# Self-Test: A Minibinder Against an NlpC/P60 Family Protein

The target is an NlpC/P60 family protein from Lactobacillales; the sequence shown may be one domain of it.

Target sequence: MTLVGKSSYSYGGGRTDSSVAKNEFDCSSFIAWFYRKAGLPLVVQSAASTTLLAQTGTEVEWSNMQRGDVLVTPNTYTEDRLHAAIYLGNGFILHDSSPTNGVAISRLNELVNYKTSKTLTWADLLKPGTVRRETSE

Starting binder, a 77-residue minibinder: MLSRAEQIRQHKREFDAFIREMEAVARGLPPEKRREVEGIIEEFRGIMGGFSDDDIPELAEDILLLAKAELRRAVNQ

Predicted starting complex, target first:
């Protein structure tokens, strides 16, 4: 039911019944899993990707993002920079990432803490991408 | 069976009760640890306080459970 204390970042995880049962997700498979459990399936779990997530719902402007919107990086990023997150309101995101060691809440203006970058925030990473409104109302 | 709005309200009530418990624990901690725990409380309070009846109740549930895990870890180190 819940990922608390039981989740981890696992590149490529969360796309088989086994990895889902072990709470092993990456950024996109976590979001696919979350929305499927909320009764709003976005993509097929086994095929979850930032590319597919970027095509879900309707696009809204970054300045108009609301709680529940899915933020996705541009598909032109190298694989190590691809990311997706759920906006929580008030500048916070819920996501699964390697720097956070699994499912966590981060501020958009917080540094990502990649080994190769000390100046990049989650907002810097995500703003060039797309914001997806997944609920119809 | 609870409506989705009622589910959110239940999660917020459980969150508030848990936060009161953690505030009591924090008052007994050394100053640096207390500041850490209180900072985490403030962040989660800001997030959960923004939820309204038309939000996704599963998101509120995940926030509640993350708050429990993070705060229990922080007070126990």
């Amino acid at each position: 039911m819940t990922l608390v204390g039981k989740s981890s970042y696992s590149y490529g995880g969360g796309r088989t019944d086994s990895s889902v049962a072990k709470n092993e997700f990456d950024c996109s498979s976590f979001i696919a899993w979350f929305y499927r459990k909320a009764g709003l399936p976005l993509v097929v779990q086994s095929a979850a990707s930032t590319t597919l997530l970027a095509q879900t719902g309707t696009e809204v402007e970054w300045s108009n993002m609301q709680r529940g919107d899915v933020l996705v990086t541009p598909n032109t990023y190298t694989e190590d920079r691809l990311h997706a997150a759920i906006y929580l309101g008030n500048g916070f995101i819920l996501h699964d990432s390697s720097p956070t060691n699994g499912v966590a809440i981060s501020r958009l203006n917080e540094l990502v803490n990649y080994k190769t970058s000390k100046t990049l925030t989650w907002a810097d990473l995500l703003k060039p991408g797309t914001v997806r409104r997944e609920t119809s109302e | 069976m609870l409506s989705r709005a009622e589910q959110i309200r239940q999660h917020k009530r459980e969150f508030d009760a848990f936060i009161r418990e953690m505030e009591a624990v924090a008052r007994g901690l050394p100053p640096e640890k207390r500041r850490e725990v209180e900072g985490i409380i403030e962040e989660f309070r800001g997030i959960m306080g923004g939820f309204s009846d038309d939000d996704i109740p599963e998101l509120a549930e995940d926030i509640l459970l993350l708050a429990k895990a993070e705060l229990r870890r922080a007070v126990n180190q």

Every structure and every binding outcome in this document is calculated by a model; none is a measurement.

## 1. Glutamate in place of Ile47

In what direction, if any, would glutamate in place of the binder's Ile47 move binding to the target?

Prediction: Downward, and by a wide margin. The baseline here is the starting design, where Ile47, on helix 2, rests against the target's Leu88 and Phe92. With glutamate, the model finds no binding arrangement it trusts. A likely reason is that a charged side chain suits this nonpolar patch poorly. The baseline stays as it was.

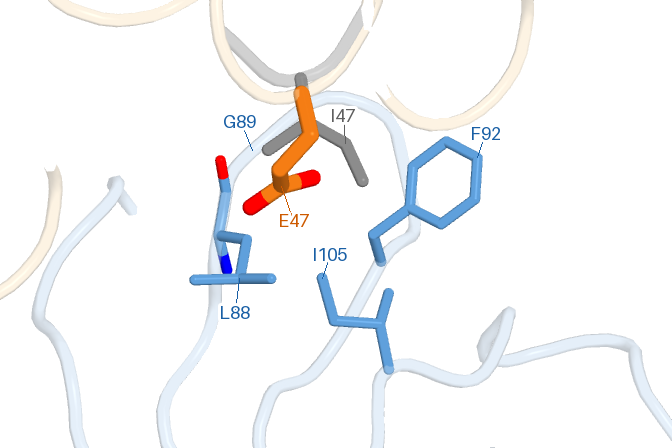
Glutamate (orange) in place of the binder's Ile47 (gray), laid onto the earlier design's pose, with the target's Leu88, Gly89, Phe92 and Ile105 in blue. Throughout, dashed lines are the polar contacts of just the one model drawn; the text counts only contacts that most of the models share.

## 2. Alanine in place of Gly50

Does alanine in place of the binder's Gly50 strengthen its binding to the target?

Prediction: No, binding gets much weaker. Gly50 lies near the end of helix 2, and its backbone hydrogen-bonds to the target's Arg67. The mutant has no reliably predicted pose, so that bond can't be counted on. Alanine adds only a methyl group, which suggests that space is tight here. The swap is not kept.

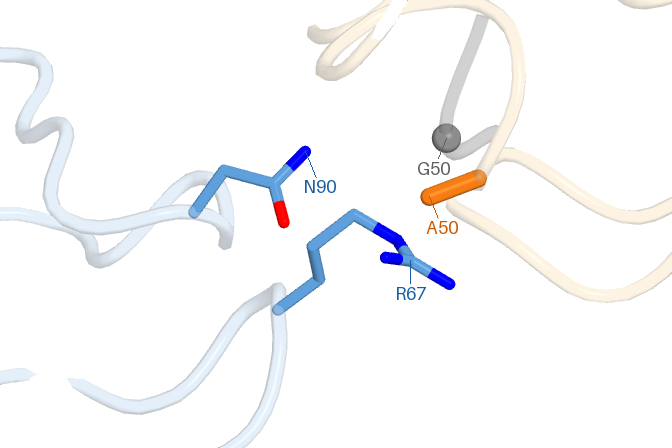
Alanine in place of the binder's Gly50, with the target's Arg67 and Asn90.

## 3. Glutamine in place of Glu58

Classify the effect of glutamine in place of the binder's Glu58 on binding to the target as increased, decreased, or unchanged.

Prediction: Decreased. Glu58 is on helix 3, against the target's Phe34 and Ala38, and glutamine keeps both contacts. The listed contacts therefore don't explain the loss. The plain chemical difference is the missing negative charge, which may matter with the target's Lys37 nearby. The baseline keeps Glu58.

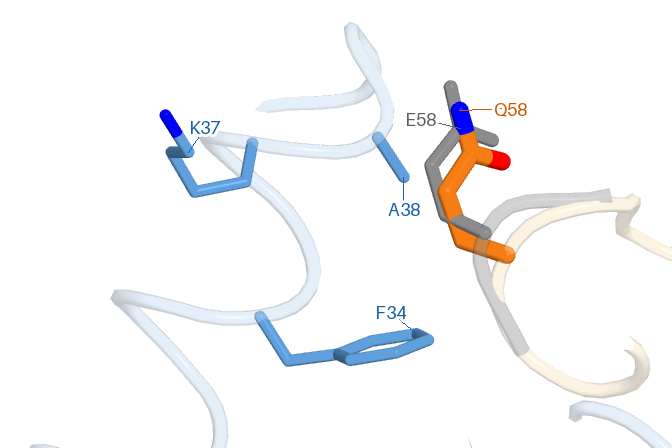
Glutamine in place of the binder's Glu58, with the target's Phe34, Lys37 and Ala38.

## 4. Glutamine in place of Gly50

Following the swap of glutamine in place of Gly50, how does the binder compare with the baseline in its binding to the target?

Prediction: It binds far worse than the baseline. Gly50 offers the target's Arg67 a backbone hydrogen bond and has no side chain to accommodate. Glutamine brings a long one, and the model again settles on no dependable pose. As with alanine, added bulk is the probable problem. Glycine remains.

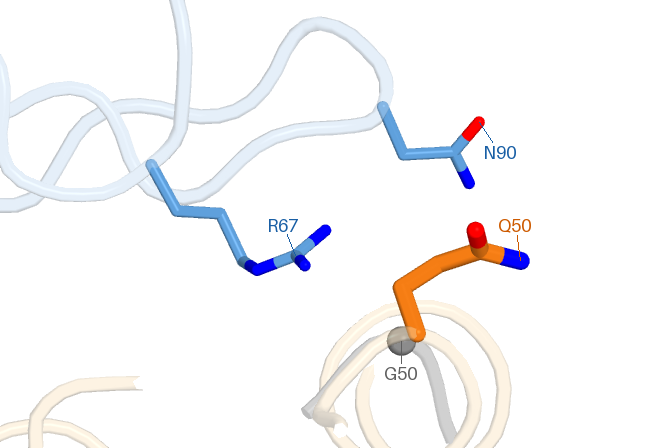
Glutamine in place of the binder's Gly50, with the target's Arg67 and Asn90.

## 5. Tyrosine in place of Phe44

I hope you don't mind my asking, but does tyrosine in place of the binder's Phe44 reduce how well it holds onto the target?

Prediction: No, the hold is about the same. Phe44, on helix 2, only grazes the target's Ile105, while tyrosine settles against the target's Phe92. Next door, the binder's Glu43 gains a backbone hydrogen bond to the target's Asn90 but loses its packing against Arg107. These gains and losses may roughly cancel. The swap is not carried forward.

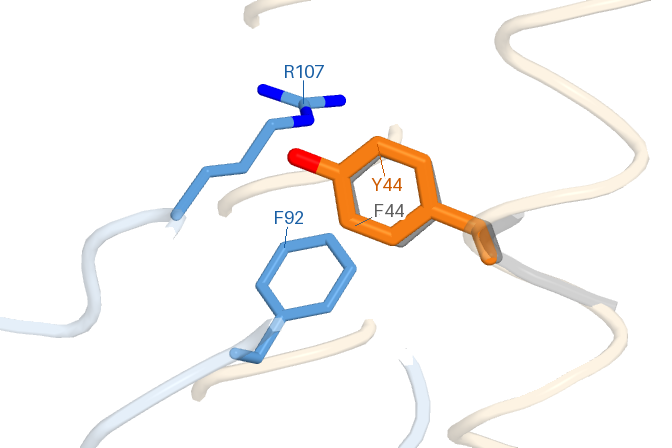
Tyrosine in place of the binder's Phe44, with the old binder laid onto the new pose and the target's Phe92 and Arg107 shown.

## 6. Glutamine in place of Leu59

Could you possibly give me your verdict on glutamine in place of the binder's Leu59: a help, a hindrance, or neither for binding the target?

Prediction: A hindrance, and a large one. Leu59, on helix 3, touches the target's Phe34, Arg67, Ile86 and Leu88. The glutamine mutant gives no pose the model is sure of. Most of those neighbors are nonpolar, so a polar side chain is probably a poor match. Leu59 stays in the baseline.

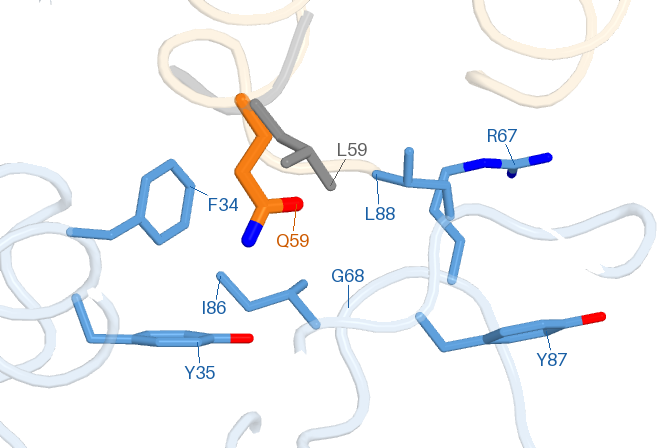
Glutamine in place of the binder's Leu59, laid onto the earlier design's pose, with target residues including Phe34, Arg67, Ile86 and Leu88.

## 7. Arginine in place of Phe51

In what direction, if any, would arginine in place of the binder's Phe51 move binding to the target?

Prediction: Downward, by a large step. Phe51 sits in the loop after helix 2, with its ring against the target's Arg67. Arginine leaves the model without a credible pose. Two positive charges would face each other here, and their repulsion may contribute. The baseline is unchanged.

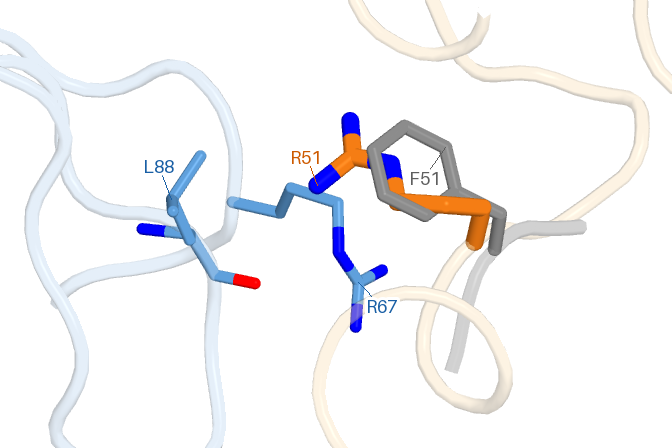
Arginine in place of the binder's Phe51, laid onto the earlier design's pose, with the target's Arg67 and Leu88.

## 8. Methionine in place of Leu66

Does methionine in place of the binder's Leu66 strengthen its binding to the target?

Prediction: Yes, it strengthens binding. Leu66, on helix 3, meets the target's Val4 and Ile105. Methionine keeps both and adds Leu94 and Ala104, while the binder's Asp55 also comes to rest against the target's Arg67. The longer nonpolar side chain probably reaches more of this greasy surface. The swap is carried forward, and the baseline now has Met66.

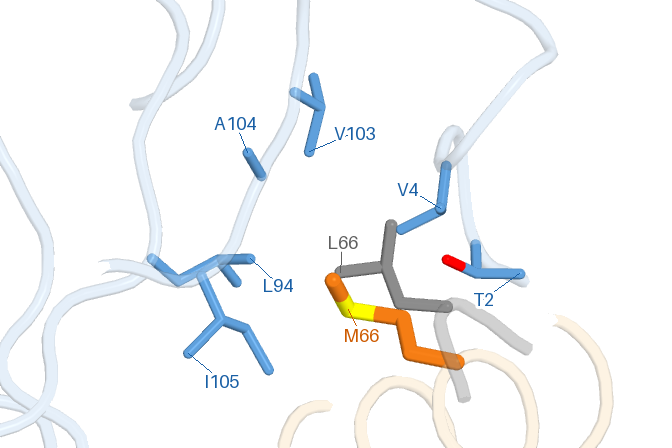
Methionine in place of the binder's Leu66, with target residues including Val4, Leu94, Ala104 and Ile105.

## 9. Glutamate in place of Gly46

Classify the effect of glutamate in place of the binder's Gly46 on binding to the target as increased, decreased, or unchanged.

Prediction: Increased. Gly46, on helix 2, gives the target's Asn90 a backbone hydrogen bond, and the mutant keeps it. The new side chain also lies against the target's Asn90 and Phe92 and forms a salt bridge with Arg107. Opposite charges meeting at Arg107 are a reasonable explanation for the gain. The baseline now carries Glu46 as well as Met66.

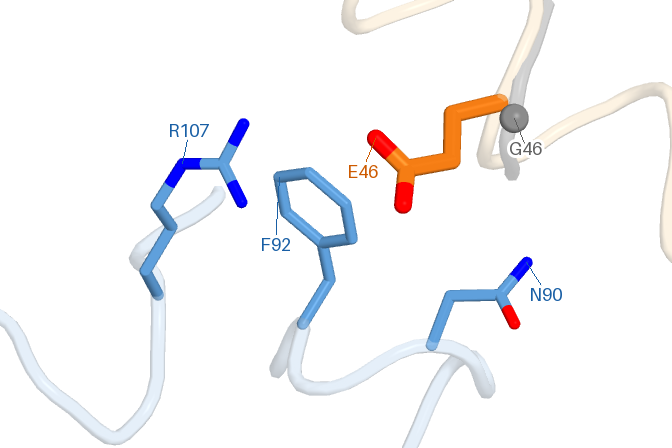
Glutamate in place of the binder's Gly46, with the target's Asn90, Phe92 and Arg107.

## 10. Arginine in place of Glu58

Following the swap of arginine in place of Glu58, how does the binder compare with the baseline in its binding to the target?

Prediction: It binds worse than the baseline. Arginine keeps the contacts with the target's Phe34 and Ala38 and adds Lys37. Elsewhere, the binder's Leu59 gains Arg67, but Glu43 loses Phe92, and Asp62 loses its salt bridge with Lys37. Placing a positive charge beside the target's lysine is probably unfavorable. Glu58 stays.

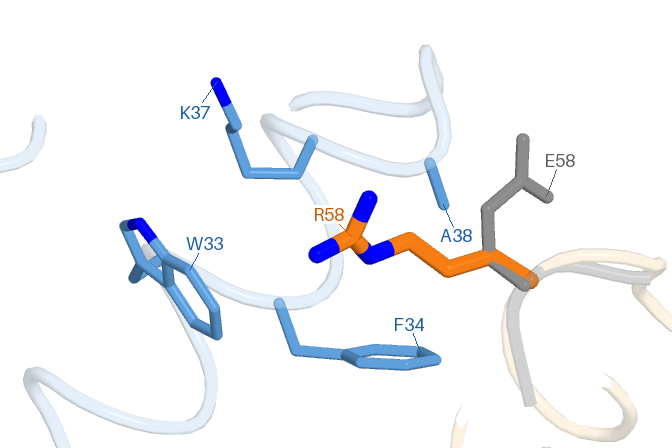
Arginine in place of the binder's Glu58, with the target's Trp33, Phe34, Lys37 and Ala38.

## 11. Tryptophan in place of Leu59

I hope you don't mind my asking, but does tryptophan in place of the binder's Leu59 reduce how well it holds onto the target?

Prediction: Yes, the hold is greatly reduced. Tryptophan keeps the target's Phe34 and Ile86 and gains Tyr35 and Gly68, but gives up Leu88. Around it, the binder's Ile56 trades Tyr35 for Leu40, Asp62 gains Phe34, Glu58 loses Phe34, and Glu46 loses its salt bridge with Arg107. The side chain may simply be too big for leucine's place. The baseline keeps Leu59.

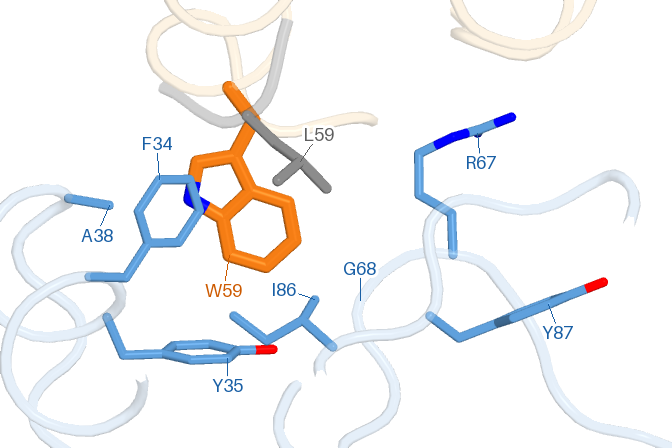
Tryptophan in place of the binder's Leu59, with target residues including Phe34, Tyr35, Gly68 and Ile86.

## 12. Isoleucine in place of Phe51

Could you possibly give me your verdict on isoleucine in place of the binder's Phe51: a help, a hindrance, or neither for binding the target?

Prediction: A hindrance, again a large one. Phe51 lies against the target's Arg67, whereas the isoleucine mutant has no pose worth trusting. Isoleucine is nonpolar too, so greasiness alone doesn't seem to be enough; the lost aromatic ring may be what counts. The baseline keeps Phe51.

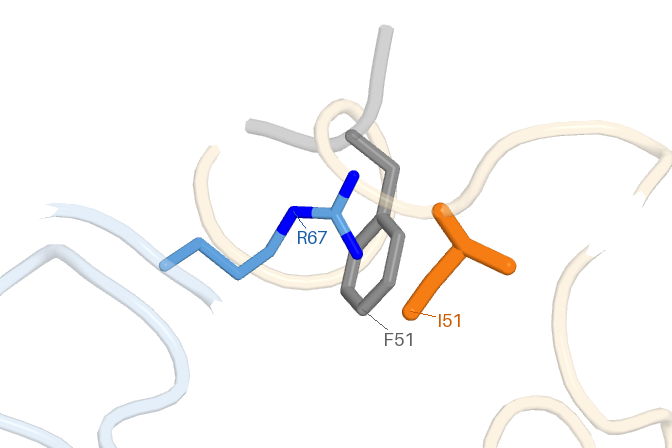
Isoleucine in place of the binder's Phe51, with the target's Arg67.

## 13. Glycine in place of Arg4

In what direction, if any, would glycine in place of the binder's Arg4 move binding to the target?

Prediction: No clear direction; it stays about where it was. Arg4, on helix 1, makes only slight contact with the target's Ala38, and glycine makes no lasting contact at all. So little touches the target here that there is probably little to lose. The swap is not adopted.

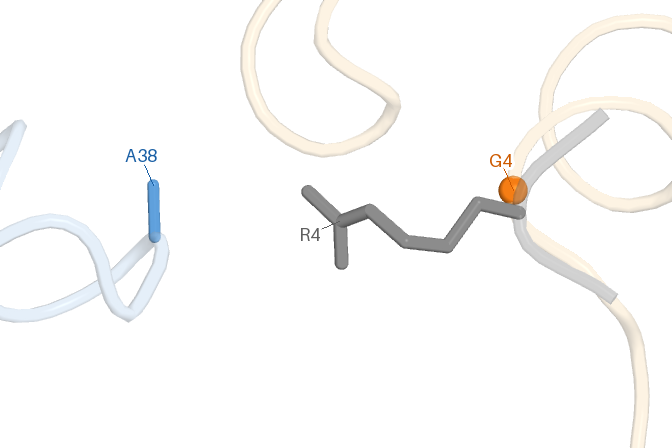
Glycine in place of the binder's Arg4, with the target's Ala38.

## 14. Methionine in place of Asp62

Does methionine in place of the binder's Asp62 strengthen its binding to the target?

Prediction: Yes, binding becomes stronger. Asp62, on helix 3, forms a salt bridge with the target's Lys37. Methionine gives that up and lies against the target's Trp33 and Leu94 instead. Two other contacts go: the binder's Glu46 loses its salt bridge with Arg107, and Leu65 loses Thr2. The new nonpolar contacts seem to outweigh these losses. Met62 joins Met66 and Glu46 in the baseline.

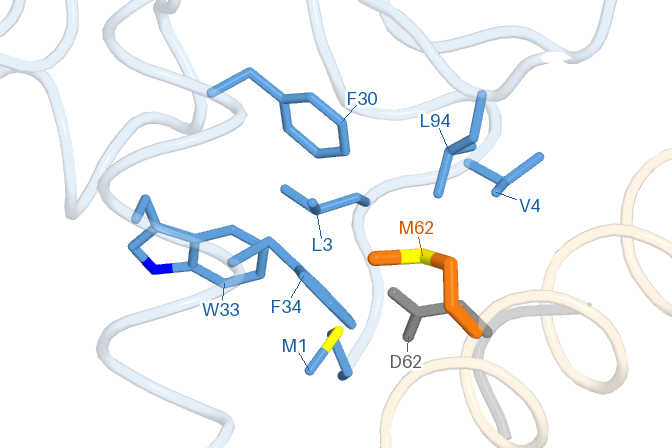
Methionine in place of the binder's Asp62, with target residues including Trp33, Phe34 and Leu94.

## 15. Glutamine in place of Leu65

Classify the effect of glutamine in place of the binder's Leu65 on binding to the target as increased, decreased, or unchanged.

Prediction: Unchanged, or nearly so. Leu65, on helix 3, leans on the target's Met1, and glutamine keeps only a faint touch there. Leucine's single contact probably adds little to binding. The baseline keeps Leu65.

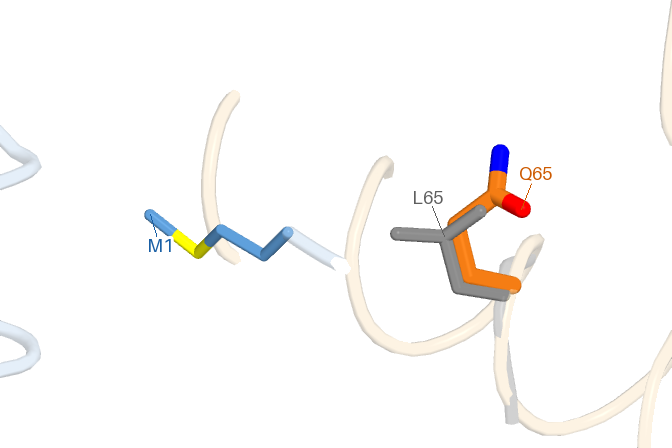
Glutamine in place of the binder's Leu65, with the target's Met1.

## 16. Tyrosine in place of Leu59

Following the swap of tyrosine in place of Leu59, how does the binder compare with the baseline in its binding to the target?

Prediction: It binds far worse than the baseline. Tyrosine keeps the target's Phe34, gains Tyr35, Arg67 and Gly68, and hydrogen-bonds to Tyr35, but loses Ile86 and Leu88. Nearby, the binder's Ile56 swaps Thr135 for Leu40, and Ile63 swaps Leu88 for Ile105. The bulkier, more polar side chain probably fits this nonpolar site less well. Leu59 is retained.

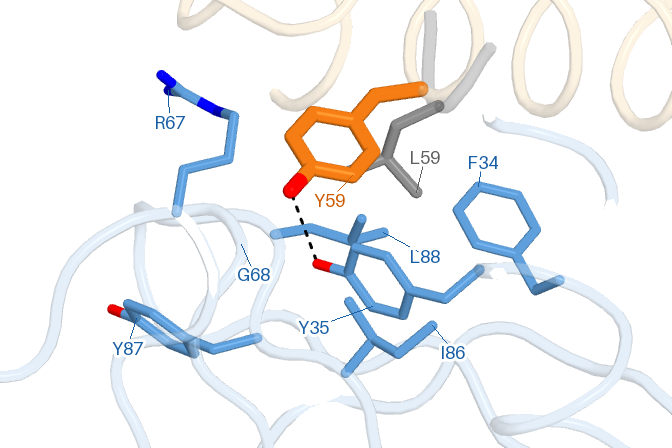
Tyrosine in place of the binder's Leu59, with target residues including Phe34, Tyr35, Arg67 and Leu88.

## 17. Histidine in place of Phe51

I hope you don't mind my asking, but does histidine in place of the binder's Phe51 reduce how well it holds onto the target?

Prediction: Yes, the hold is much reduced. Histidine still touches the target's Arg67, but the surroundings change. The binder's Gly50 loses its backbone hydrogen bond to Arg67 while Ile47 gains one; Leu59 gains Arg67, and Ile63 loses Leu88. Glu46 regains its salt bridge with Arg107 but leaves Asn90. Histidine is aromatic but more polar than phenylalanine, which may be part of the problem. Phe51 stays.

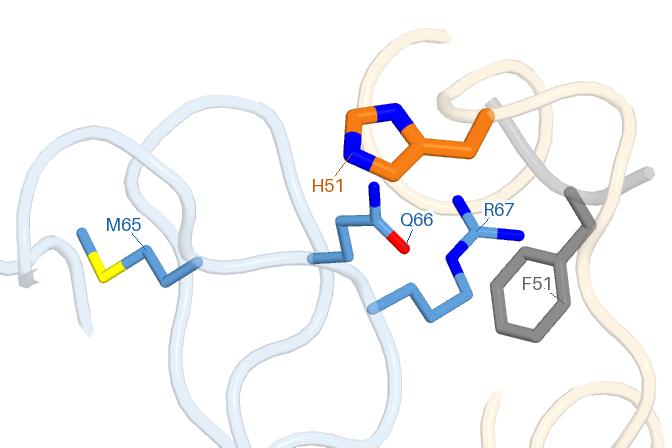
Histidine in place of the binder's Phe51, with the old binder laid onto the new pose and the target's Met65, Gln66 and Arg67 shown.

## What this target wants from a binder

The overall best design is the starting binder with Glu46, Met62 and Met66, and its binding is predicted to be far stronger than the start's.

Final sequence: MLSRAEQIRQHKREFDAFIREMEAVARGLPPEKRREVEGIIEEFREIMGGFSDDDIPELAEMILLMAKAELRRAVNQ

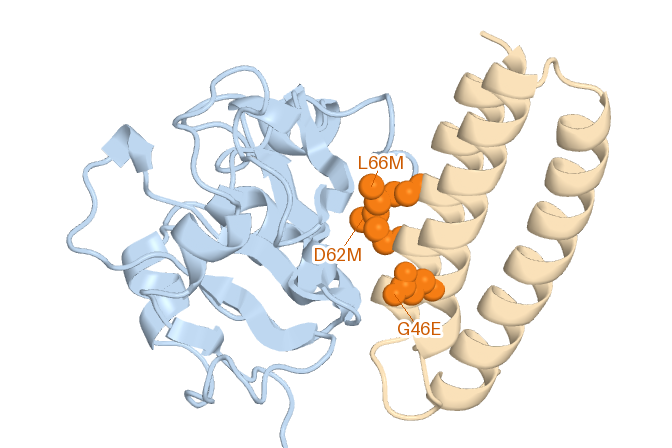
The whole final complex, with the target in pale blue, the binder in pale orange, and the side chains that differ from the start as orange spheres.

The predictions favor a nonpolar core on the binder. Position 47 should stay nonpolar, facing the target's Leu88 and Phe92; glutamate fails there. Position 59 favors leucine against Phe34, Ile86 and Leu88, since glutamine, tryptophan and tyrosine all cost a great deal. Methionine suits position 66, near Val4, Leu94 and Ile105, and position 62, near Trp33 and Leu94.

Around Arg67, the predictions favor glycine at 50, with no side chain added, and phenylalanine at 51, where arginine, isoleucine and histidine all do badly.

Charge matters at the edges. Position 58 favors glutamate; both the neutral and the positive replacement weaken predicted binding, though the contacts don't fully show why. Glutamate at 46 helps when introduced, but its salt bridge with Arg107 is absent from the final model, so that bridge may not be the whole reason.

Positions 4, 44 and 65 tolerate the single swaps tried, so they look like less promising places to seek gains. The main things to avoid are charge or polarity in the nonpolar core, bulk at 50 or 59, and positive charge beside Lys37 or Arg67.